Mutating a nanobody against a CRAL-TRIO domain-containing protein

The target was a CRAL-TRIO domain-containing protein from Pentapetalae, or possibly one domain of it, with this sequence: MCSAISQVEQEELLEKLEVFKIKGRDKHGRKILRIIAKLFPARLVSVDVLKKYLEDKVFPKLGKRKFVVLYVHTGVQRSENFPGISGLRWIYDSIPANVKENLEAVYFIHPGLQARLFLATFGRFLFNAGLYGKLRYVSRVDYLWENVRRNEVEIPEFVFDHDEDLDYRPMMDYGLESDHARVYGGAPTMDSPVTTYSMRCIS

The starting binder was a nanobody (VHH) of 116 residues: EVQLQASGGGLVQAGGSLRLSCAASRSLSDFLKLGWYRQAPGKQRELVASIILGDVEIYPDSVKGRFAISRDNAENTVYLQMNSLKPEDTAVYYCNTIDYDNQQFWGQGTQVTVSS

Here is the predicted structure of the unmutated complex.
């Protein structure tokens, strides 16, 4: 995979955008890893660089105790923010066993209908049953406060804006409004990652 | 096509400051990356500053804290403010842009010479 920007620029971009941030603890004292998918520039950052960044800068900071993931899916555009199914499987398979074992839960914020259907259909196949069984869907940010105190985590304003939009367009997360994803309804092919941005380097 | 015209180079004493300008023939909003590179004789061209996705400024350690990239969208101009200049900053400086189709564009260089 080749990117339009250097590996150093890719790593600095991930760091400065704060795509991955370890800060705060849940109500049981577990560290929170916040992942904001809308901030991931899939067109600019290769899967190889993402994997190396996680290994060097993220996983070591999680320690030896249980932790939780706060995965913000709000506003994700598949063509802009998704590294591809094959890339995600490769990264997941390379995660150290102790990190996988220490994961207690993934709070999946604003999944929408398409992500729910995809994971219900293919989640156990694409990831082991451990990860799939740890997913906790959070359709409104207010439901997160049952498990995390408001002051422990920084939630971007566009996430709250999404909740407000749901008050006016309640079917938006069901693909009935202007924001629905283009890959609605179909199971993506398991062999066709959505990572075509780097075609120049492969060809 | 994109025309990039770099200017502002010159001779300056060590410890001094210099500001480079790069005028673009198109709106700066057309570019995912705005950047400055430099090349000293016998060395490879190296990044000295970039703005990526409109807001993310990136600097290598060799210039961090001394150089600042900025832009003026109304004038379609990218700037490089260089402070606390050292003789090893002597090089030809180039501006560079990358559009959202991943095409790169380069300006002609401007010479910066830092005397001791």
């Amino acid at each position: 995979m080749c990117s339009a920007i250097s590996q150093v620029e890719q790593e600095e971009l991930l760091e400065k955008l704060e795509v991955f941030k370890i800060k705060g603890r849940d109500k049981h004292g577990r560290k929170i890893l916040r992942i904001i998918a809308k901030l991931f520039p899939a067109r600019l950052v290769s899967v190889d660089v993402l994997k190396k960044y996680l290994e060097d800068k993220v996983f070591p900071k999680l320690g030896k105790r249980k932790f939780v993931v706060l995965y913000v899916h709000t506003g994700v555009q598949r063509s802009e923010n998704f590294p591809g199914i094959s890339g995600l499987r490769w990264i997941y398979d390379s995660i150290p066993a102790n990190v996988k074992e220490n994961l207690e839960a993934v709070y999946f914020i604003h999944p929408g209908l398409q992500a729910r259907l995809f994971l219900a259909t293919f989640g156990r196949f694409l990831f082991n049953a451990g990860l799939y069984g740890k997913l906790r869907y959070v359709s409104r940010v207010d439901y997160l406060w049952e498990n995390v105190r408001r002051n422990e985590v920084e939630i971007p304003e566009f996430v709250f804006d999404h909740d407000e939009d749901l008050d006016y367009r309640p079917m938006m997360d069901y693909g009935l409004e202007s924001d629905h994803a283009r890959v609605y309804g179909g199971a993506p092919t398991m062999d066709s990652p959505v990572t075509t941005y780097s075609m120049r380097c492969i060809s | 096509e994109v025309q990039l015209q770099a200017s502002g180079g010159g001779l300056v004493q060590a410890g001094g400051s210099l500001r480079l300008s790069c005028a673009a023939s198109r709106s700066l909003s057309d570019f995912l990356k705005l950047g400055w590179y430099r090349q000293a004789p016998g060395k490879q061209r190296e990044l000295v500053a970039s703005i990526i996705l409109g807001d993310v400024e990136i600097y290598p350690d060799s210039v961090k804290g001394r150089f600042a990239i900025s832009r003026d969208n109304a004038e379609n101009t990218v700037y490089l403010q260089m402070n606390s200049l050292k003789p090893e900053d002597t090089a030809v400086y180039y501006c560079n842009t990358i559009d959202y189709d991943n095409q790169q564009f380069w300006g002609q260089g401007t010479q910066v010479t830092v005397s001791s």

Residues are numbered sequentially along each chain, not by an antibody scheme. The structures and binding effects described here, however plausible, were all computed rather than measured.

The starting site centered on a target helix carrying Glu9, Glu12, Leu13, Lys16 and Leu17, with Ala4, Ile5 and Leu44 on nearby loops. Target Glu9 formed a salt bridge with binder Lys33 in CDR1, took a hydrogen bond from Ser50 in CDR2 and lay against framework Leu47. The binder's CDR2 also covered the helix with the aliphatic side chains of Ile52, Leu53, Val56 and Ile58, while Glu57 made a backbone hydrogen bond to target Lys16. Binder Leu32 met target Leu44, and CDR3 residues Ile98 and Asn102 met target Ala4. Each mutant was built on the running best, initially this design, and compared with it.

I58M was checked in silico and looked like a large downgrade. In CDR2, binder Ile58 had rested against target Glu9 and Glu12, whereas the methionine mutant could not be placed reliably on the target. Methionine is longer and more flexible than isoleucine, so a compact, branched side chain may have suited this stretch of helix better. The mutation was dropped.

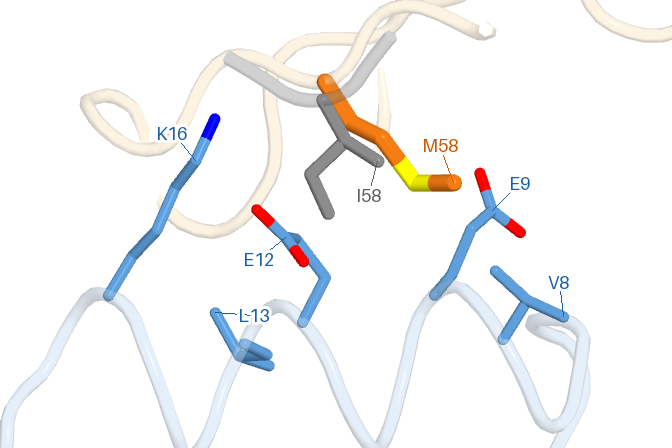
I58M is shown with target Val8, Glu9, Glu12, Leu13 and Lys16, with the old side chain in gray, the new one in orange and target residues in blue. Dashes in these pictures mark polar contacts in a single prediction; only those that persist from model to model count as bonds in the text.

With the running best as the baseline, V56W sharply lowered predicted affinity. Binder Val56, also in CDR2, had nestled among target Leu13, Lys16 and Leu17, and no dependable complex emerged with tryptophan there. The patch was largely hydrophobic, but it probably lacked room for an indole ring. Valine stayed.

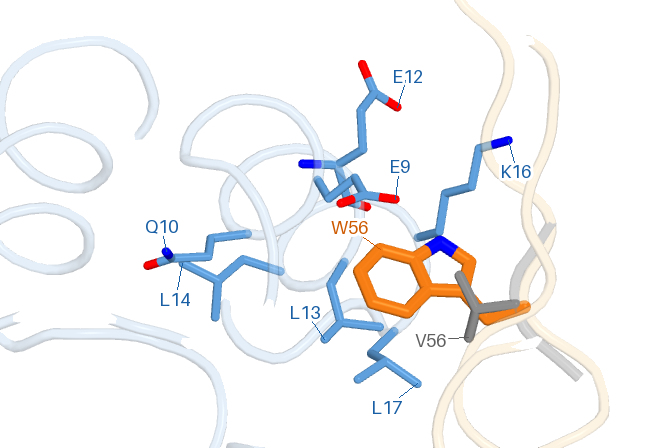
V56W is laid onto the earlier design's pose, near target Glu12, Leu13, Lys16 and Leu17.

The S50Y mutant was one to drop, predicted to bind far worse. The small hydroxyl of binder Ser50 had hydrogen-bonded to target Glu9, and after the mutation the nanobody's position became uncertain. Tyrosine also carries a hydroxyl, but at the far end of a rigid ring, where it was unlikely to serve the same partner.

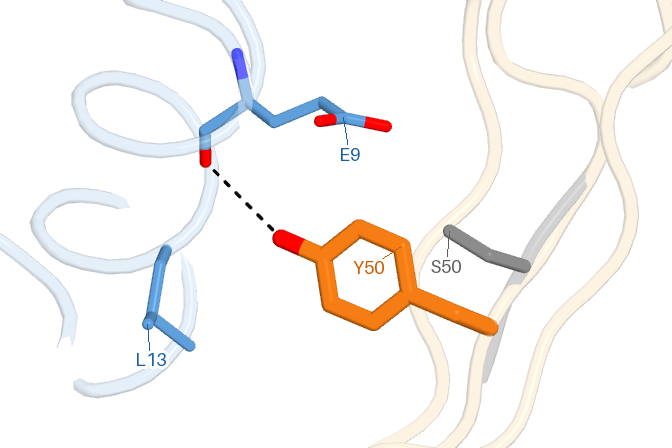
S50Y is shown with target Glu9 and Leu13.

S50F+V56I was evaluated, and the computed verdict was a heavy loss. Phenylalanine removed the binder hydroxyl that had bonded to target Glu9, while isoleucine added a carbon where valine had met target Leu13, Lys16 and Leu17. The pair gave no trustworthy binding arrangement and was discarded. S50F was the more drastic chemical change, but neither mutation was tested alone.

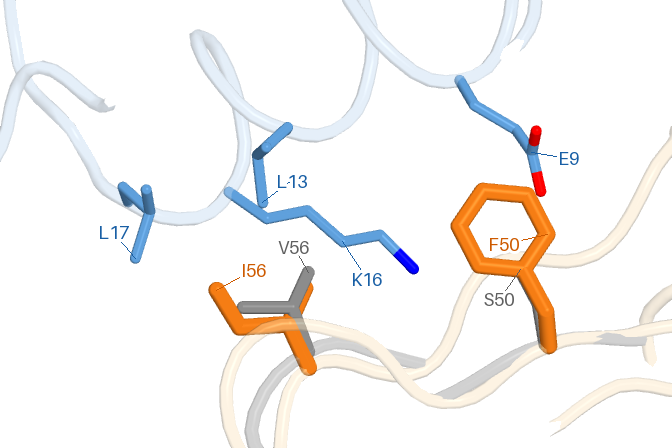
S50F+V56I is laid onto the earlier design's pose, beside target Glu9, Leu13, Lys16 and Leu17.

For K33T+N102Y, the predicted change in binding was a large decrease. Binder Lys33 had supplied the salt bridge to target Glu9, and binder Asn102 had leaned on target Ala4. The mutant found no well-defined position on the target. A short, neutral threonine cannot replace an ion pair, which offered a likely explanation, although the bulkier tyrosine in CDR3 could also have contributed. Neither mutation was kept.

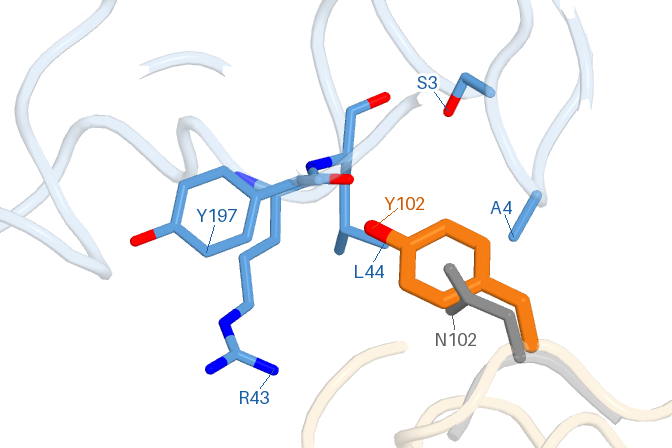
N102Y is laid onto the earlier design's pose, near target Ser3, Ala4, Arg43, Leu44 and Tyr197.

An in silico check of I52Y pointed to a major downgrade. Binder Ile52 in CDR2 had fitted between target Ile5, Glu9 and Leu13, and with tyrosine the complex was too uncertain for new contacts to be read. A broad ring with a polar tip was presumably a poor match for a space that had held an aliphatic side chain. The starting design remained the running best.

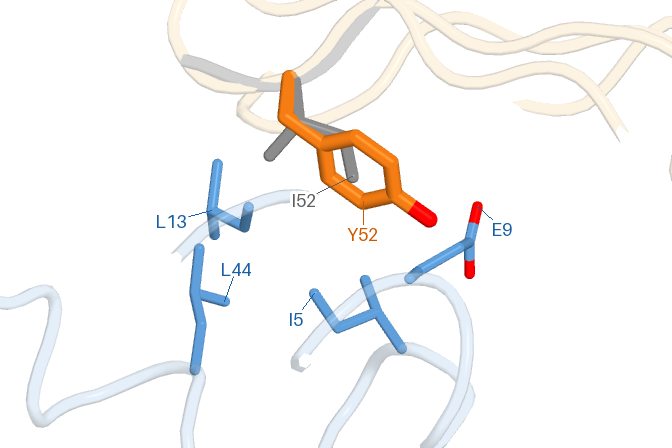
I52Y is laid onto the earlier design's pose, with target Ile5, Glu9, Leu13 and Leu44.

Relative to the running best, L32Y raised predicted affinity. This CDR1 position lay against target Leu44 both before and after the mutation, but the nanobody shifted on the target. The aromatic ring may have offered the leucine a broader surface, although the unchanged contact partner did little to explain the gain. L32Y was carried forward.

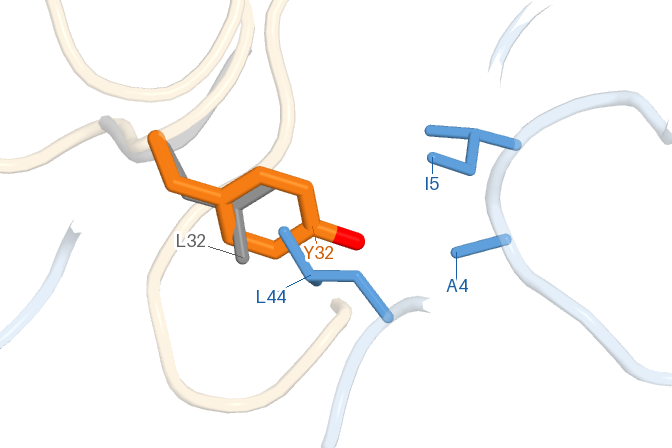
L32Y is shown with target Ala4, Ile5 and Leu44, with the old binder laid onto the new pose.

The I52L+I58V mutant was a keeper, expected to bind the target better. Both CDR2 positions retained their partners, with binder Leu52 against target Ile5, Glu9 and Leu13, and binder Val58 against target Glu9 and Glu12. The nanobody moved again, and its Val56 now reached target Glu12 as well. Rebranching one side chain and shortening the other may have let CDR2 settle more closely on the helix, though this mutant alone could not divide the credit. Both mutations joined L32Y in the running best.

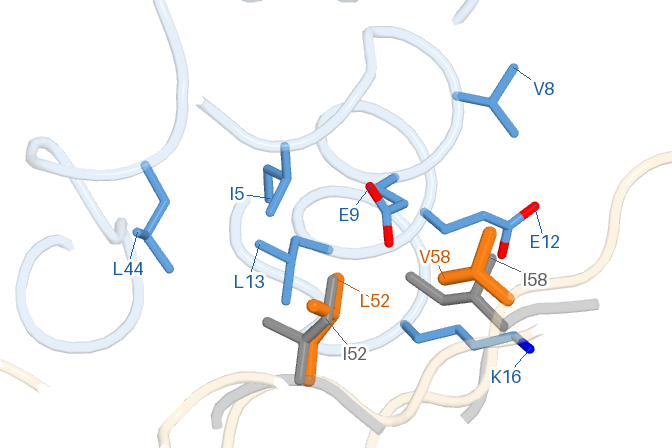
I52L+I58V is shown with target Ile5, Val8, Glu9, Glu12, Leu13, Lys16 and Leu44.

N102L was assessed, and the predicted verdict was a loss. In the running best, binder Asn102 in CDR3 no longer had a consistent target contact. Leucine only grazed target Arg43 and Leu44, and elsewhere binder Val56 lost its contact with target Glu12. The new hydrophobic side chain apparently buried too little surface to make up for that disturbance, and it was dropped.

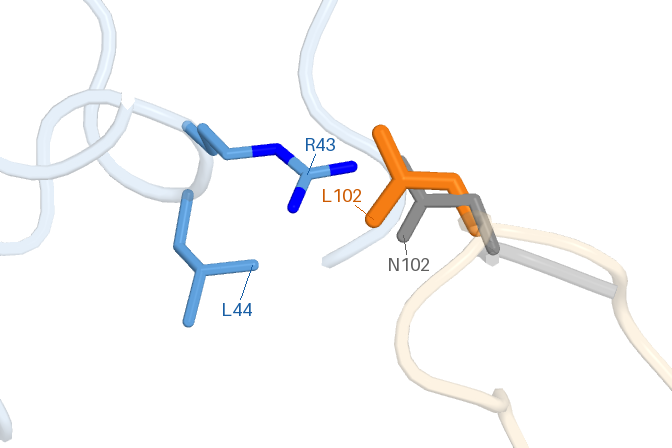
N102L is shown with target Arg43 and Leu44.

For N102Q, the computed change in binding was essentially none. Glutamine extended the binder's amide side chain just far enough to brush target Ala4, Arg43 and Leu44. Its polarity may have suited this peripheral position better than leucine had, but such light contacts brought no evident benefit. Asn102 was retained.

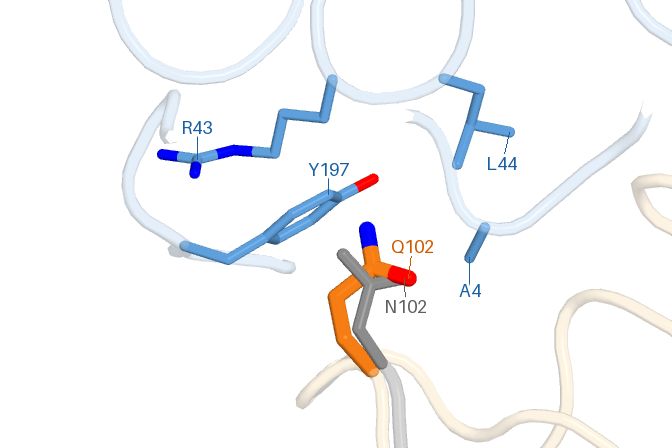
N102Q is shown with target Ala4, Arg43, Leu44 and Tyr197, with the old binder laid onto the new pose.

Checked in silico, S50N looked like a severe downgrade. Binder Ser50 had still been hydrogen-bonded to target Glu9, and the asparagine mutant had no reliable placement. Asparagine can donate hydrogen bonds, but it is larger and presents its donor differently. Together with the tyrosine and phenylalanine mutants, this suggested that serine's small size and geometry mattered as well as its polarity. Serine stayed.

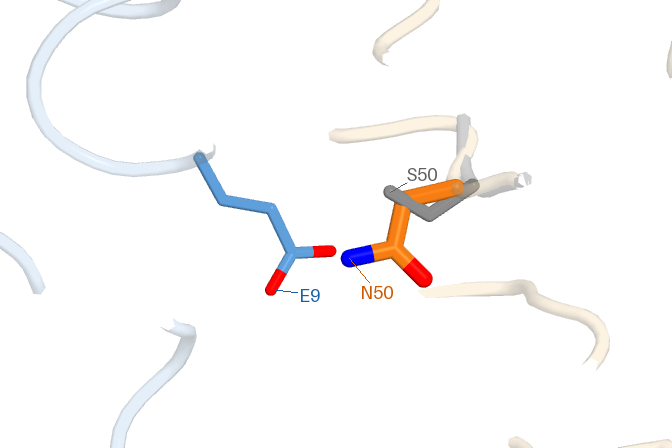
S50N is laid onto the earlier design's pose, beside target Glu9.

With the running best as the reference, D55I+Y100R kept predicted affinity near baseline. In CDR2, binder Asp55 had lacked a stable partner, and isoleucine reached target Leu17. In CDR3, binder Tyr100 had only skimmed target Arg43, and arginine made a backbone hydrogen bond to it. These added contacts did not translate into a better design, for no clear reason, and the pair was set aside.

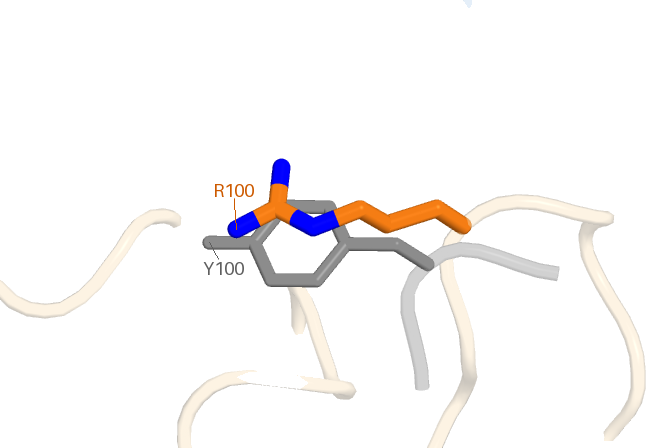
Y100R is shown in close-up, with no target residue near enough to be drawn.

The Y100E mutant brought neither gain nor loss in modelled binding. Like arginine, glutamate at this binder position replaced a glancing contact with a backbone hydrogen bond to target Arg43. Opposite charges gave the same kind of contact, which suggested that side-chain charge mattered little here, even beside a target arginine. Tyr100 was retained.

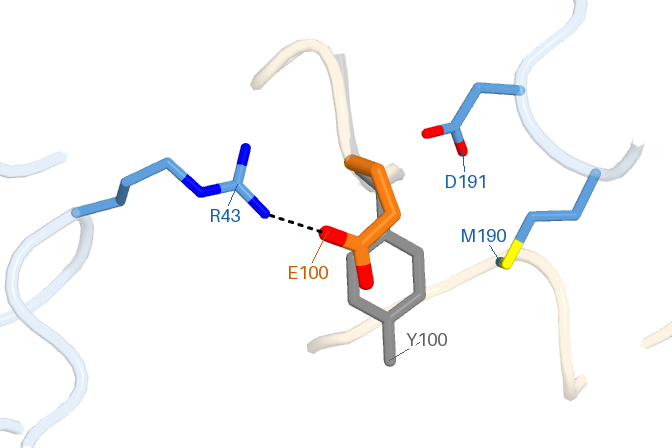
Y100E is shown with target Arg43, Met190 and Asp191, with the old binder laid onto the new pose.

V58I was evaluated, and the computed verdict was a loss. This reversion restored the binder's original isoleucine while leaving Leu52 in place. The side chain still met target Glu9 and Glu12, but binder Val56 lost touch with Glu12. The comparison isolated a predicted benefit of valine in this background. Given the earlier methionine result, extra bulk at position 58 probably hindered the seating of CDR2 on the helix. Val58 stayed.

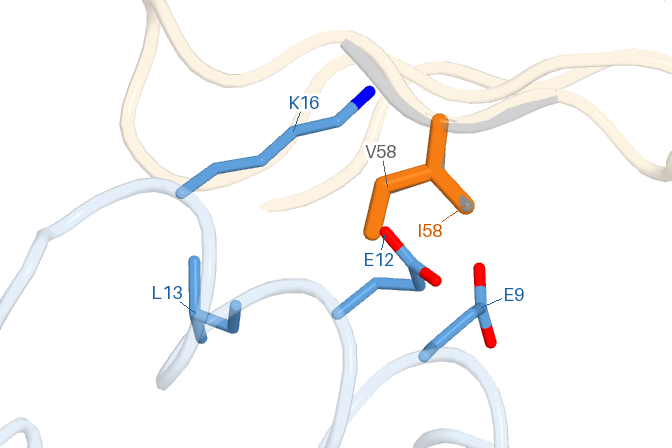
V58I is shown with target Glu9, Glu12, Leu13 and Lys16, with the old binder laid onto the new pose.

For L53I, the predicted change in binding was an increase. Binder Leu53 in CDR2 had bridged target Leu13 and Leu44. Isoleucine kept both and, as the nanobody shifted, added target Pro41, Pro188 and Thr189. Binder Gly54 gained a backbone-to-backbone hydrogen bond with target Thr189, binder Leu34 met target Met190, and binder Ser29 hydrogen-bonded to target Asp191. Leucine and isoleucine are isomers, so branching nearer the backbone may have favored an orientation that engaged this additional target loop. L53I was carried forward.

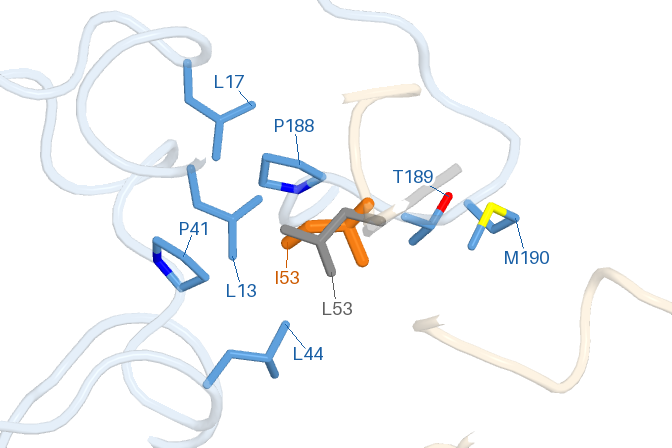
L53I is shown with target Leu13, Pro41, Leu44, Pro188, Thr189 and Met190, with the old binder laid onto the new pose.

Y100R was checked in silico on its own and looked like a wash. Binder Tyr100 now made a backbone hydrogen bond to target Arg43 and also bonded to the backbone of target Met190. Arginine kept only the Arg43 bond. Elsewhere, binder Tyr32 gained contact with target Arg43 and a hydrogen bond to target Glu80, and binder Lys33 reached target Ile5, while binder Ile53 lost target Leu13. The gains and losses may have cancelled, and the running best was unchanged.

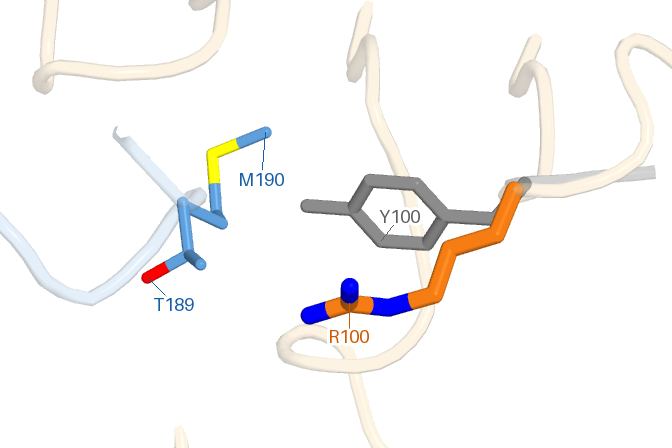
Y100R is shown with target Thr189 and Met190.

Against the running best, F31W+I53E greatly lowered predicted affinity. In CDR1, binder Phe31 had lightly touched target Met190, and tryptophan found no lasting partner. Binder Glu53 retained only target Leu44 from the cluster around isoleucine. The nanobody shifted, bringing its Tyr32 onto target Ile5 and its Asn102 onto target Ala4, but its Ser29, Leu34 and Gly54 lost their links to target Asp191, Met190 and Thr189. A charge in a mostly nonpolar cluster was a plausible cause, though the tryptophan's share could not be separated. Both mutations were dropped.

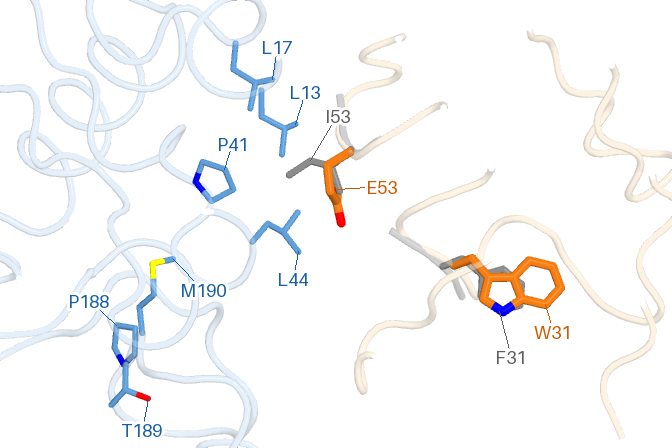
F31W+I53E is shown with target Leu13, Leu17, Pro41, Leu44, Pro188, Thr189 and Met190.

The overall best design carried L32Y+I52L+L53I+I58V. It had a confidently modelled interface and was predicted to bind far better than the start. Its sequence was: EVQLQASGGGLVQAGGSLRLSCAASRSLSDFYKLGWYRQAPGKQRELVASILIGDVEVYPDSVKGRFAISRDNAENTVYLQMNSLKPEDTAVYYCNTIDYDNQQFWGQGTQVTVSS

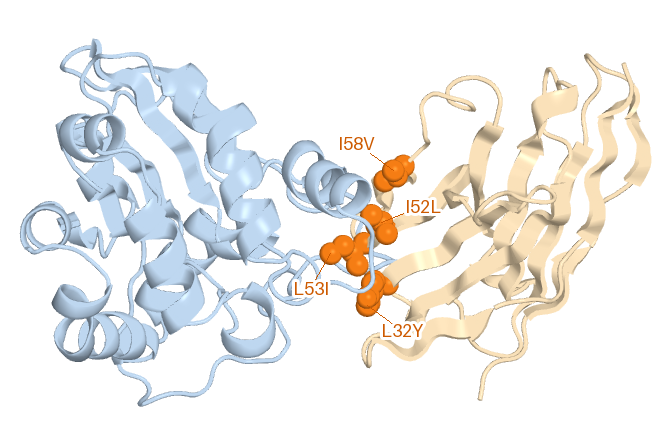
The whole final complex is shown with the target in pale blue, the binder in pale orange and the side chains that differ from the start as orange spheres.

Taken together, the predictions favored a binder that held target Glu9 with a small hydroxyl at position 50 and, probably, a positive charge at position 33. Along the target helix they favored modest aliphatic side chains in CDR2, with valine at 56 and 58 and leucine at 52, although leucine's advantage over isoleucine there was never isolated. Tyrosine was preferred at binder position 32, against target Leu44. Isoleucine was preferred at binder position 53, where it linked target Leu13 and Leu44 to the loop around Pro188. In the final model that loop was also held by binder Ser29, Leu34, Gly54 and Tyr100, and by framework Arg71 and Asn73, which made a salt bridge and a hydrogen bond, respectively, with target Asp191.

The predictions disfavored aromatic rings at binder positions 50, 52 and 56, asparagine at 50, the larger side chains tried at 58 and leucine at 102. Paired mutations also cast doubt on removing Lys33 or placing a negative charge at 53. New contacts from binder positions 55, 100 and 102 brought no predicted gain. What the predictions favored within CDR2 was fine adjustment of hydrophobic shape, with the polar contacts to target Glu9 left intact.